Side-chain replacements in a minibinder against an actinomycete DUF1398 protein

The binder covers a surface of a DUF1398 domain-containing protein from Actinomycetes that is formed by helices and a loop near the C-terminus. Arginines and histidines lie there among nonpolar side chains.

Target sequence: MNSVERLAQAQRHGMHIRPETHGFPYLAEALRLAGVRLIRFDVASGGALYVMDSGVVHQPGGPLHGEPVAVAQFDQQALVSAIDADKAGAITFPEFLRRCWTAGVVGYEVDTIERTCTYFGAPDGRYVESYPAVTLDRLTNPG

Starting binder, 76 residues: MKLLEVQGKVVEITDDKPRYEVELDNGNTVIIEKLDYKDENGEEMYFVYIEDPSGKEEQKGLFLTFEELKEFVKKL

Predicted starting complex, target first:
Amino acid sequence: MNSVERLAQAQRHGMHIRPETHGFPYLAEALRLAGVRLIRFDVASGGALYVMDSGVVHQPGGPLHGEPVAVAQFDQQALVSAIDADKAGAITFPEFLRRCWTAGVVGYEVDTIERTCTYFGAPDGRYVESYPAVTLDRLTNPG
Amino acid sequence: MKLLEVQGKVVEITDDKPRYEVELDNGNTVIIEKLDYKDENGEEMYFVYIEDPSGKEEQKGLFLTFEELKEFVKKL
């Protein structure tokens, strides 16, 4: 299985098993098991690079803008509110990216080994959070 | 090559076919996807779930070794 196929499979499985709230740690763990070590999101393009043991995959996204736009000043409170809404299952990923952009976030990275998400503004602004370790469901039940 | 028995049906699991669908006696389908990575003990892993005849999930997917998969399908 090539890296593109492995990523797609891991994304399907992670999305399949994650709970509706606080689901990101489960998606990230499914990606980690498939060999994803780092994810770099570009907020304006909606695209991402997945750095995997097996190679690097670029996944294109849905651009937020069709013309040049200024980057807003980094607003950590707005970013934290968007993160909380995402954790609560209250918004979609495209809406999460739009709120990140409005908060002055130009990109963010997920480190699946350290279990961190690092958000960046431009020319400055940085916010780091950690997510918990989780165990994916194994056979112990559902009997 | 591994052999899996599901309600009397024998499924041949090979390295070149990553996905298997087996119709159960009640009309549901068990879906088995072979993963090409291993657990912490070096065991091959499978993602396994069940759909009803309309394709709707009856059971949330599980990450199983082959031995766990054998035990899972015995309960179906």

All structures and effects described here come from computation, not experiment. Each design makes one replacement in the binder and is compared with the incumbent, the best design up to that point.

Tyr37→Lys changes a loop residue that rests against target Leu33 and Ala34. The design is expected to be a weaker binder and is set aside. It has no reliable pose, but a charged amine probably suits this nonpolar patch less well than an aromatic ring.

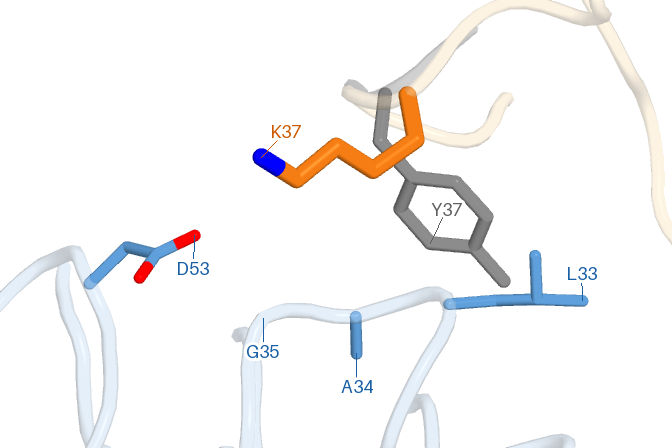
Tyr37→Lys near target Leu33 and Ala34, with the old side chain gray, the new one orange and target residues blue. Throughout, dashed lines are the polar contacts of just the one model drawn; the discussion ignores those that don't recur across predictions.

Glu68→Gln removes the charge from a helix residue that forms a salt bridge with target Arg138. The modelled interaction gets stronger, and this design becomes the incumbent. Gln68 only grazes target Arg138 and Leu139, while binder Tyr37 gains contact with target Arg6. The local contacts do not explain the gain.

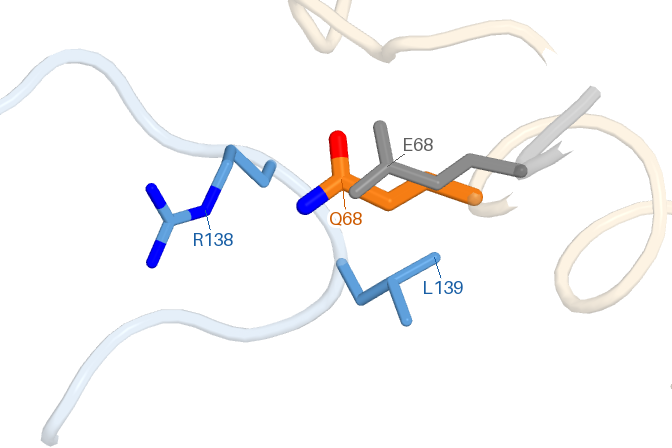
Glu68→Gln beside target Arg138 and Leu139.

Met45→Tyr alters a loop residue lying against target Leu33. The predicted effect is strongly negative, so methionine stays. The complex cannot be modelled with confidence; a rigid ring may not fit where a flexible chain does.

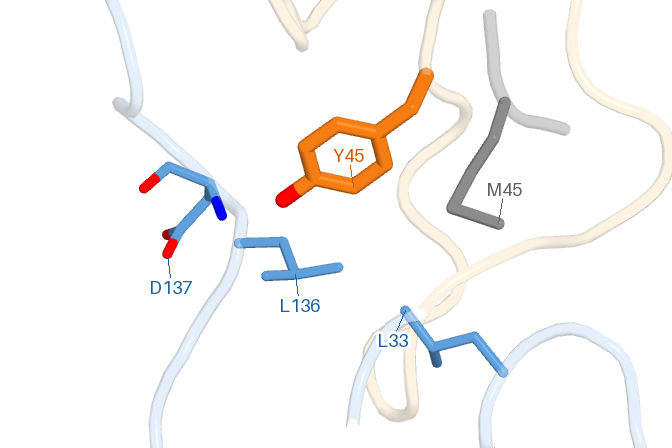
Met45→Tyr with target Leu33, Leu136 and Asp137.

Glu40→Asp shortens a loop residue that has no consistent target contact in the incumbent. A much stronger binder is expected, and the replacement is carried forward. Asp40 forms a salt bridge with target Arg32, although it also approaches the like-charged target Glu29. The shorter chain plausibly holds its carboxylate more firmly against the arginine.

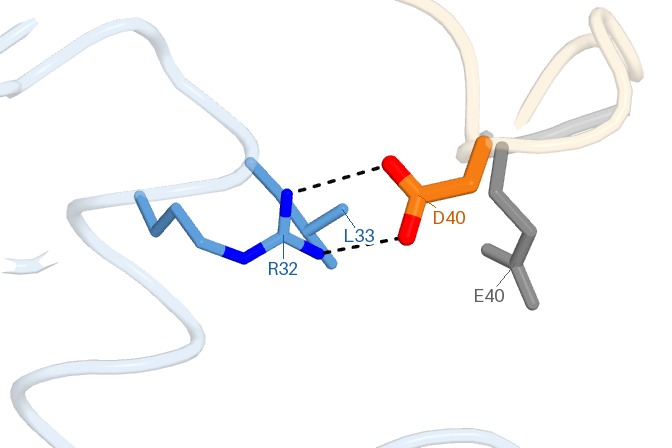
Glu40→Asp near target Arg32 and Leu33.

Phe63→Leu affects a strand residue packed against target His13, Ile17 and Leu136. This is predicted to be helpful and joins the incumbent. Leu63 gives up His13, keeps Ile17 and Leu136, and makes a backbone-to-backbone hydrogen bond with Leu136. A smaller hydrophobic group may let the strand settle against the target's loop.

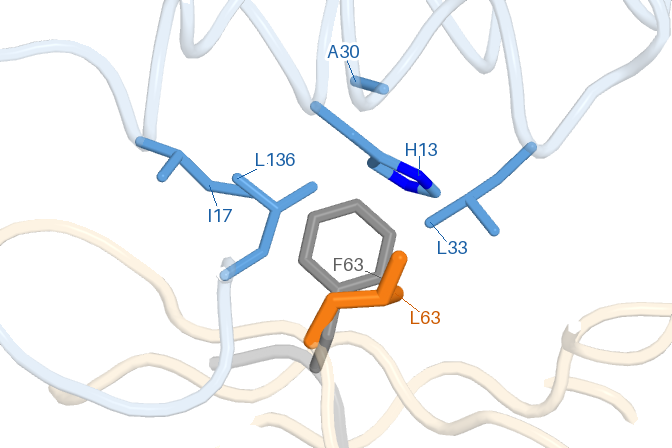
Phe63→Leu among target His13, Ile17 and Leu136.

Tyr37→Phe deletes the hydroxyl from a ring that now touches target Arg6, Leu33 and Ala34. The modelled interaction gets much weaker, and tyrosine is retained. No dependable pose emerges. Taken with the lysine result, this suggests that ring and hydroxyl both matter, although no hydrogen bond is seen that would explain the hydroxyl's role.

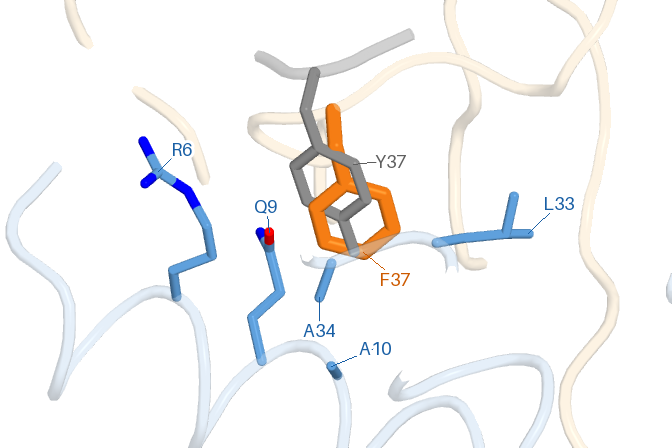
Tyr37→Phe near target Arg6, Leu33 and Ala34.

Ser54→Asn changes a loop residue without any lasting target contact. It is predicted to be harmless but brings no clear gain, so the incumbent stands. Asn54 likewise stays clear of the target, which probably accounts for the indifference.

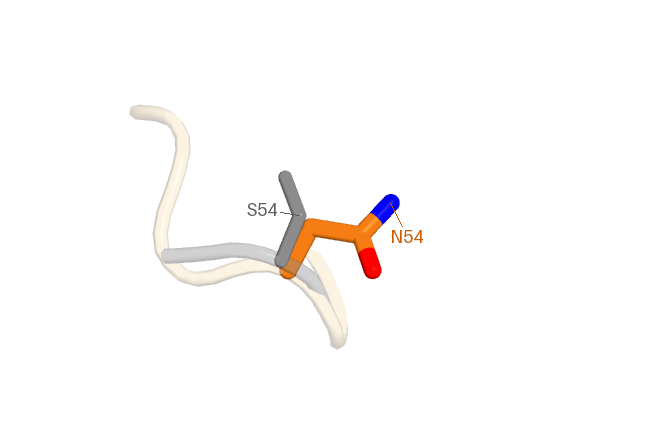
Ser54→Asn, with no target residue close enough to be drawn.

Asp36→Gln puts a longer, neutral side chain in place of the loop residue that forms a salt bridge with target Arg6. The design is expected to be a far weaker binder and is dropped. Its placement is uncertain, and loss of the charge pair is a likely cause.

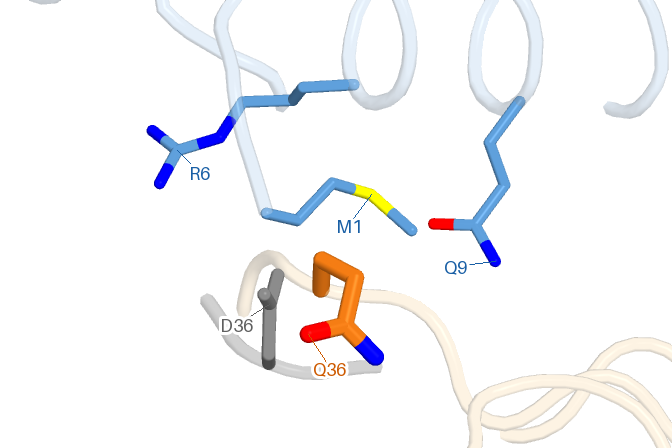
Asp36→Gln near target Met1, Arg6 and Gln9.

Glu33→Asp shortens a strand residue that makes a salt bridge with target Arg12 and a hydrogen bond to target His13. The predicted effect is large and negative; glutamate remains. Asp33 only brushes His13, and binder Tyr49 and Gly61 lose their contacts with target His16. The charge is unchanged, so insufficient reach is the probable fault.

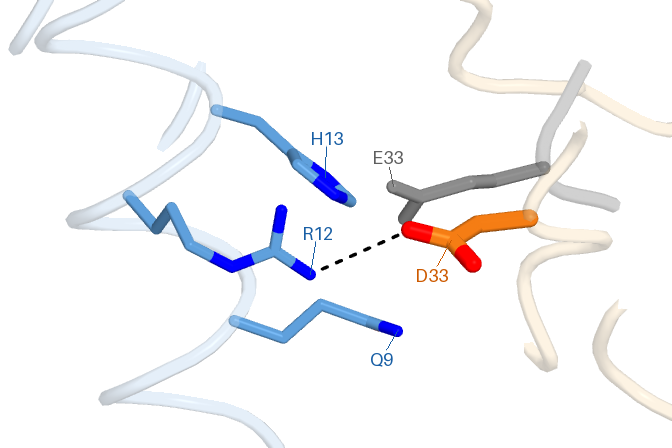
Glu33→Asp facing target Gln9, Arg12 and His13.

Lys38→Pro replaces a loop residue in only marginal contact with target Leu33. This is predicted to be very harmful and is not kept. There is no trustworthy pose, but proline restricts the backbone and may distort the loop carrying binder Asp36, Tyr37 and Asp40.

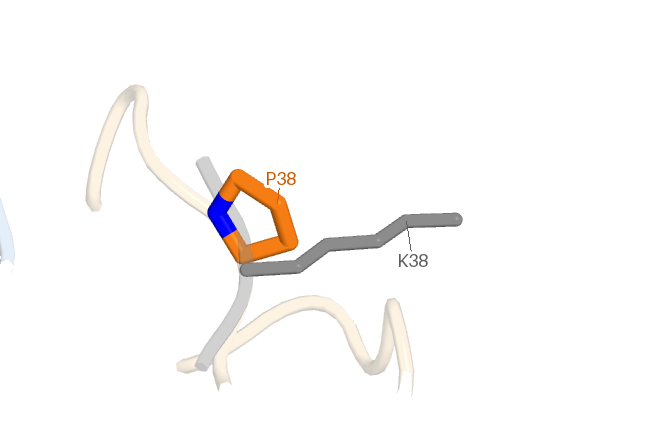
Lys38→Pro, with no target residue near enough to be shown.

Leu35→Asn makes a polar residue of one that packs against target His13 from the same loop. The modelled interaction weakens sharply, leaving the incumbent in place. Asn35 hydrogen-bonds to His13, and binder Asp36 gains contact with target Met1. These apparently fail to repay the loss of nonpolar packing on the histidine ring.

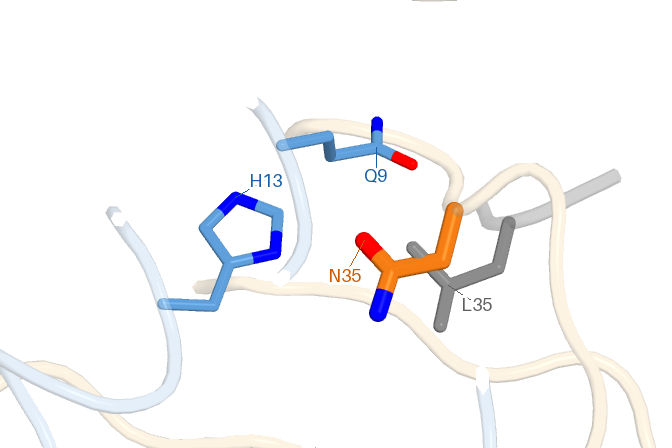
Leu35→Asn beside target Gln9 and His13.

Asp36→Trp substitutes a large aromatic group for the acid paired with target Arg6. A far weaker binder is expected, so aspartate stays. The model finds no convincing arrangement. Glutamine and tryptophan are both uncharged and larger than aspartate, which suggests a need for negative charge, small size or both.

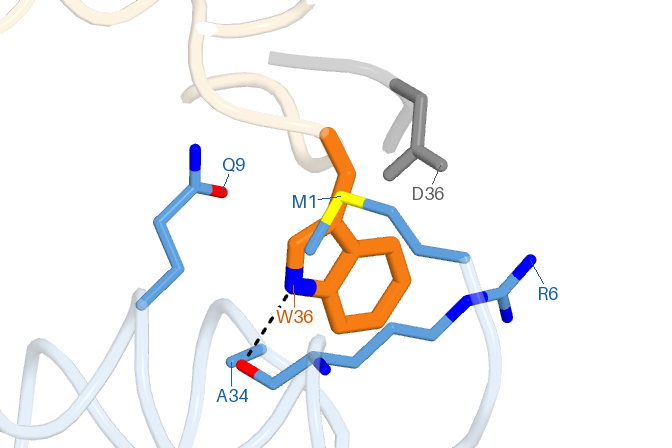
Asp36→Trp near target Met1, Arg6, Gln9 and Ala34.

Phe47→Glu places an acid on a strand where the ring lies against target His13, His16 and Ile17. The predicted effect is heavily negative, and the design is discarded. Glu47 still touches both histidines and hydrogen-bonds to His16, but loses Ile17. Binder Glu33 trades its hydrogen bond to target His13 for one to target Gln9, and binder Tyr37 and Gly61 lose target Arg6 and His16, respectively. The ring seems to steady the surrounding interface as a carboxylate cannot.

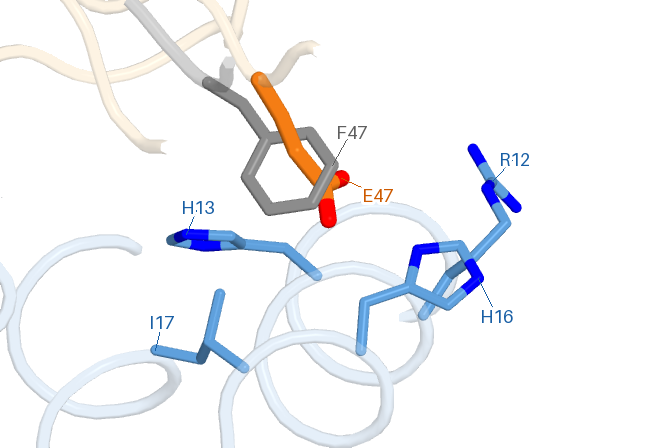
Phe47→Glu against target His13, His16 and Ile17.

Leu62→Glu changes a strand residue packed along target Asp137, Arg138 and Leu139. It is predicted to be severely harmful, and leucine is kept. The binding mode is unresolved; lost hydrophobic contact and repulsion from Asp137 may outweigh any attraction to Arg138.

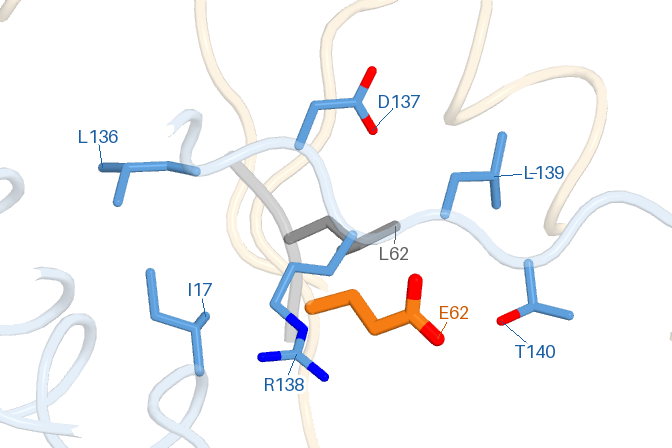
Leu62→Glu alongside target Asp137, Arg138 and Leu139.

Leu64→Ile moves the branch point of a strand residue that touches target Asp137. The modelled interaction gets weaker, so the incumbent is unchanged. Ile64 still meets Asp137, but binder Gln68 no longer packs against it. Branching nearer the backbone may disturb how these neighbours fit together.

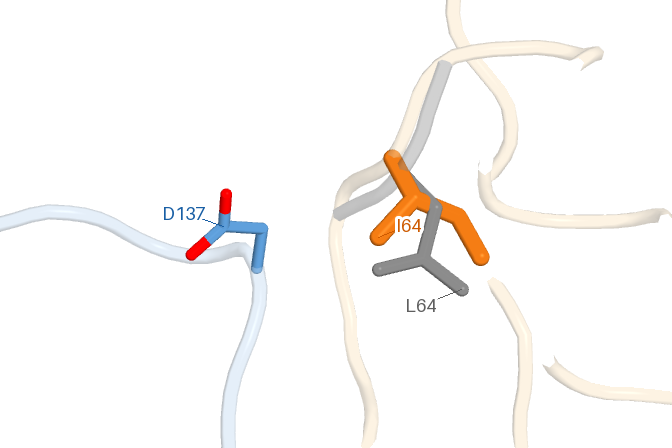
Leu64→Ile next to target Asp137.

Glu33→Gly removes the side chain that engages target Arg12 and His13. This design is expected to be a much weaker binder and is not adopted. No pose can be assigned with confidence. As with aspartate, the likely deficit is a carboxylate that reaches both partners, and glycine may also loosen the strand.

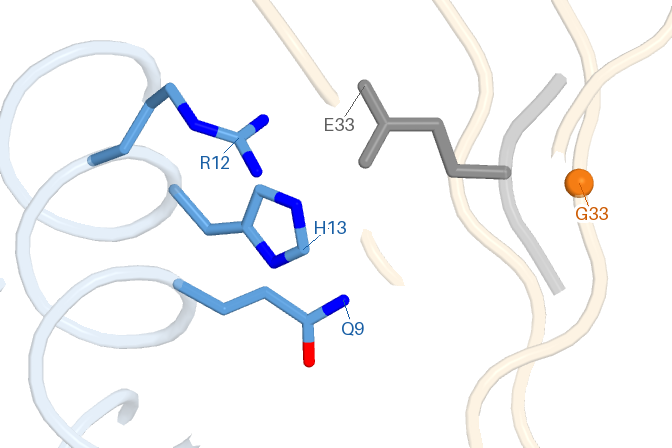
Glu33→Gly laid onto the earlier design's pose, with target Gln9, Arg12 and His13.

Gln68→Glu restores the original charge at a residue that now packs against target Asp137 and hydrogen-bonds to it. The modelled interaction gets far weaker, and glutamine stays. Glu68 still touches Asp137, but the hydrogen bond gives way to a close approach of like charges, and binder Leu62 loses contact with target Arg138. Repulsion is the likely cause, and may also have counted against glutamate in the starting design.

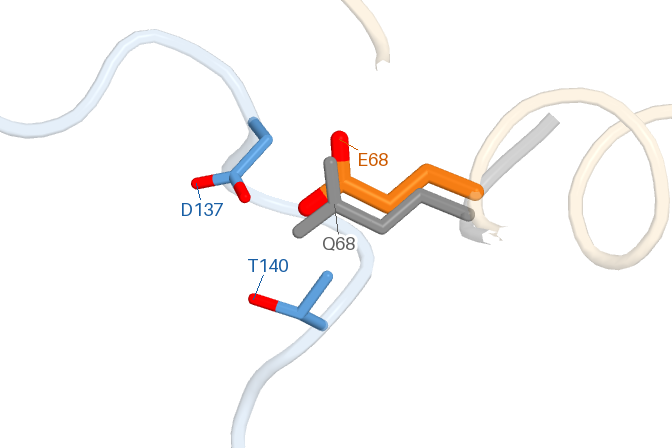
Gln68→Glu near target Asp137 and Thr140.

The best design overall carries Glu40→Asp + Phe63→Leu + Glu68→Gln. Its interface is modelled with confidence, and it is expected to be a far stronger binder than the starting design.

Final binder sequence: MKLLEVQGKVVEITDDKPRYEVELDNGNTVIIEKLDYKDDNGEEMYFVYIEDPSGKEEQKGLLLTFEQLKEFVKKL

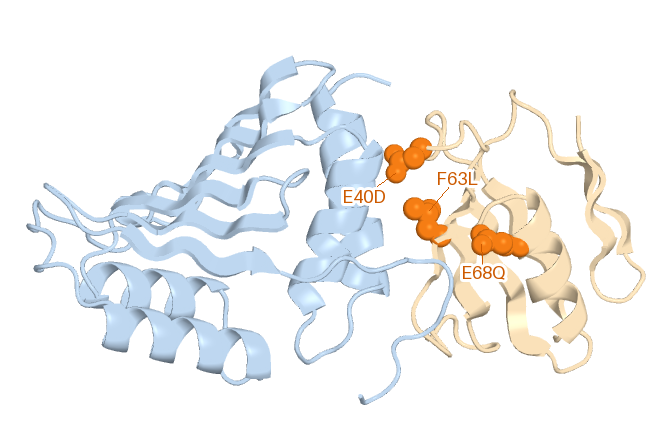
The whole final complex, with the target pale blue, the binder pale orange and side chains that differ from the start as orange spheres.

For this target, the predictions favor acids of suitable length opposite the helical arginines: binder Glu33 for target Arg12 and His13, Asp36 for target Arg6, and Asp40 for target Arg32. Among these they favor nonpolar packing, with binder Leu35 on target His13, Phe47 on target His13, His16 and Ile17, Met45 on target Leu33, and Tyr37, hydroxyl included, on target Arg6, Leu33 and Ala34. Along the target's loop from Leu136 to Leu139, they favor leucines at binder positions 62, 63 and 64 and a neutral glutamine at 68. Binder Tyr49, Glu57 and Gly61 also contact target His16, and binder Lys60 meets target Arg18 and Pro19, but these positions are untested.

The predictions disfavor acids near target Asp137, polar or charged substitutes at the packing positions, a shorter side chain at binder position 33, larger neutral ones at 36, tyrosine at 45 and proline at 38. Even conservative replacements can be costly in the model, and a new hydrogen bond need not make up for lost packing.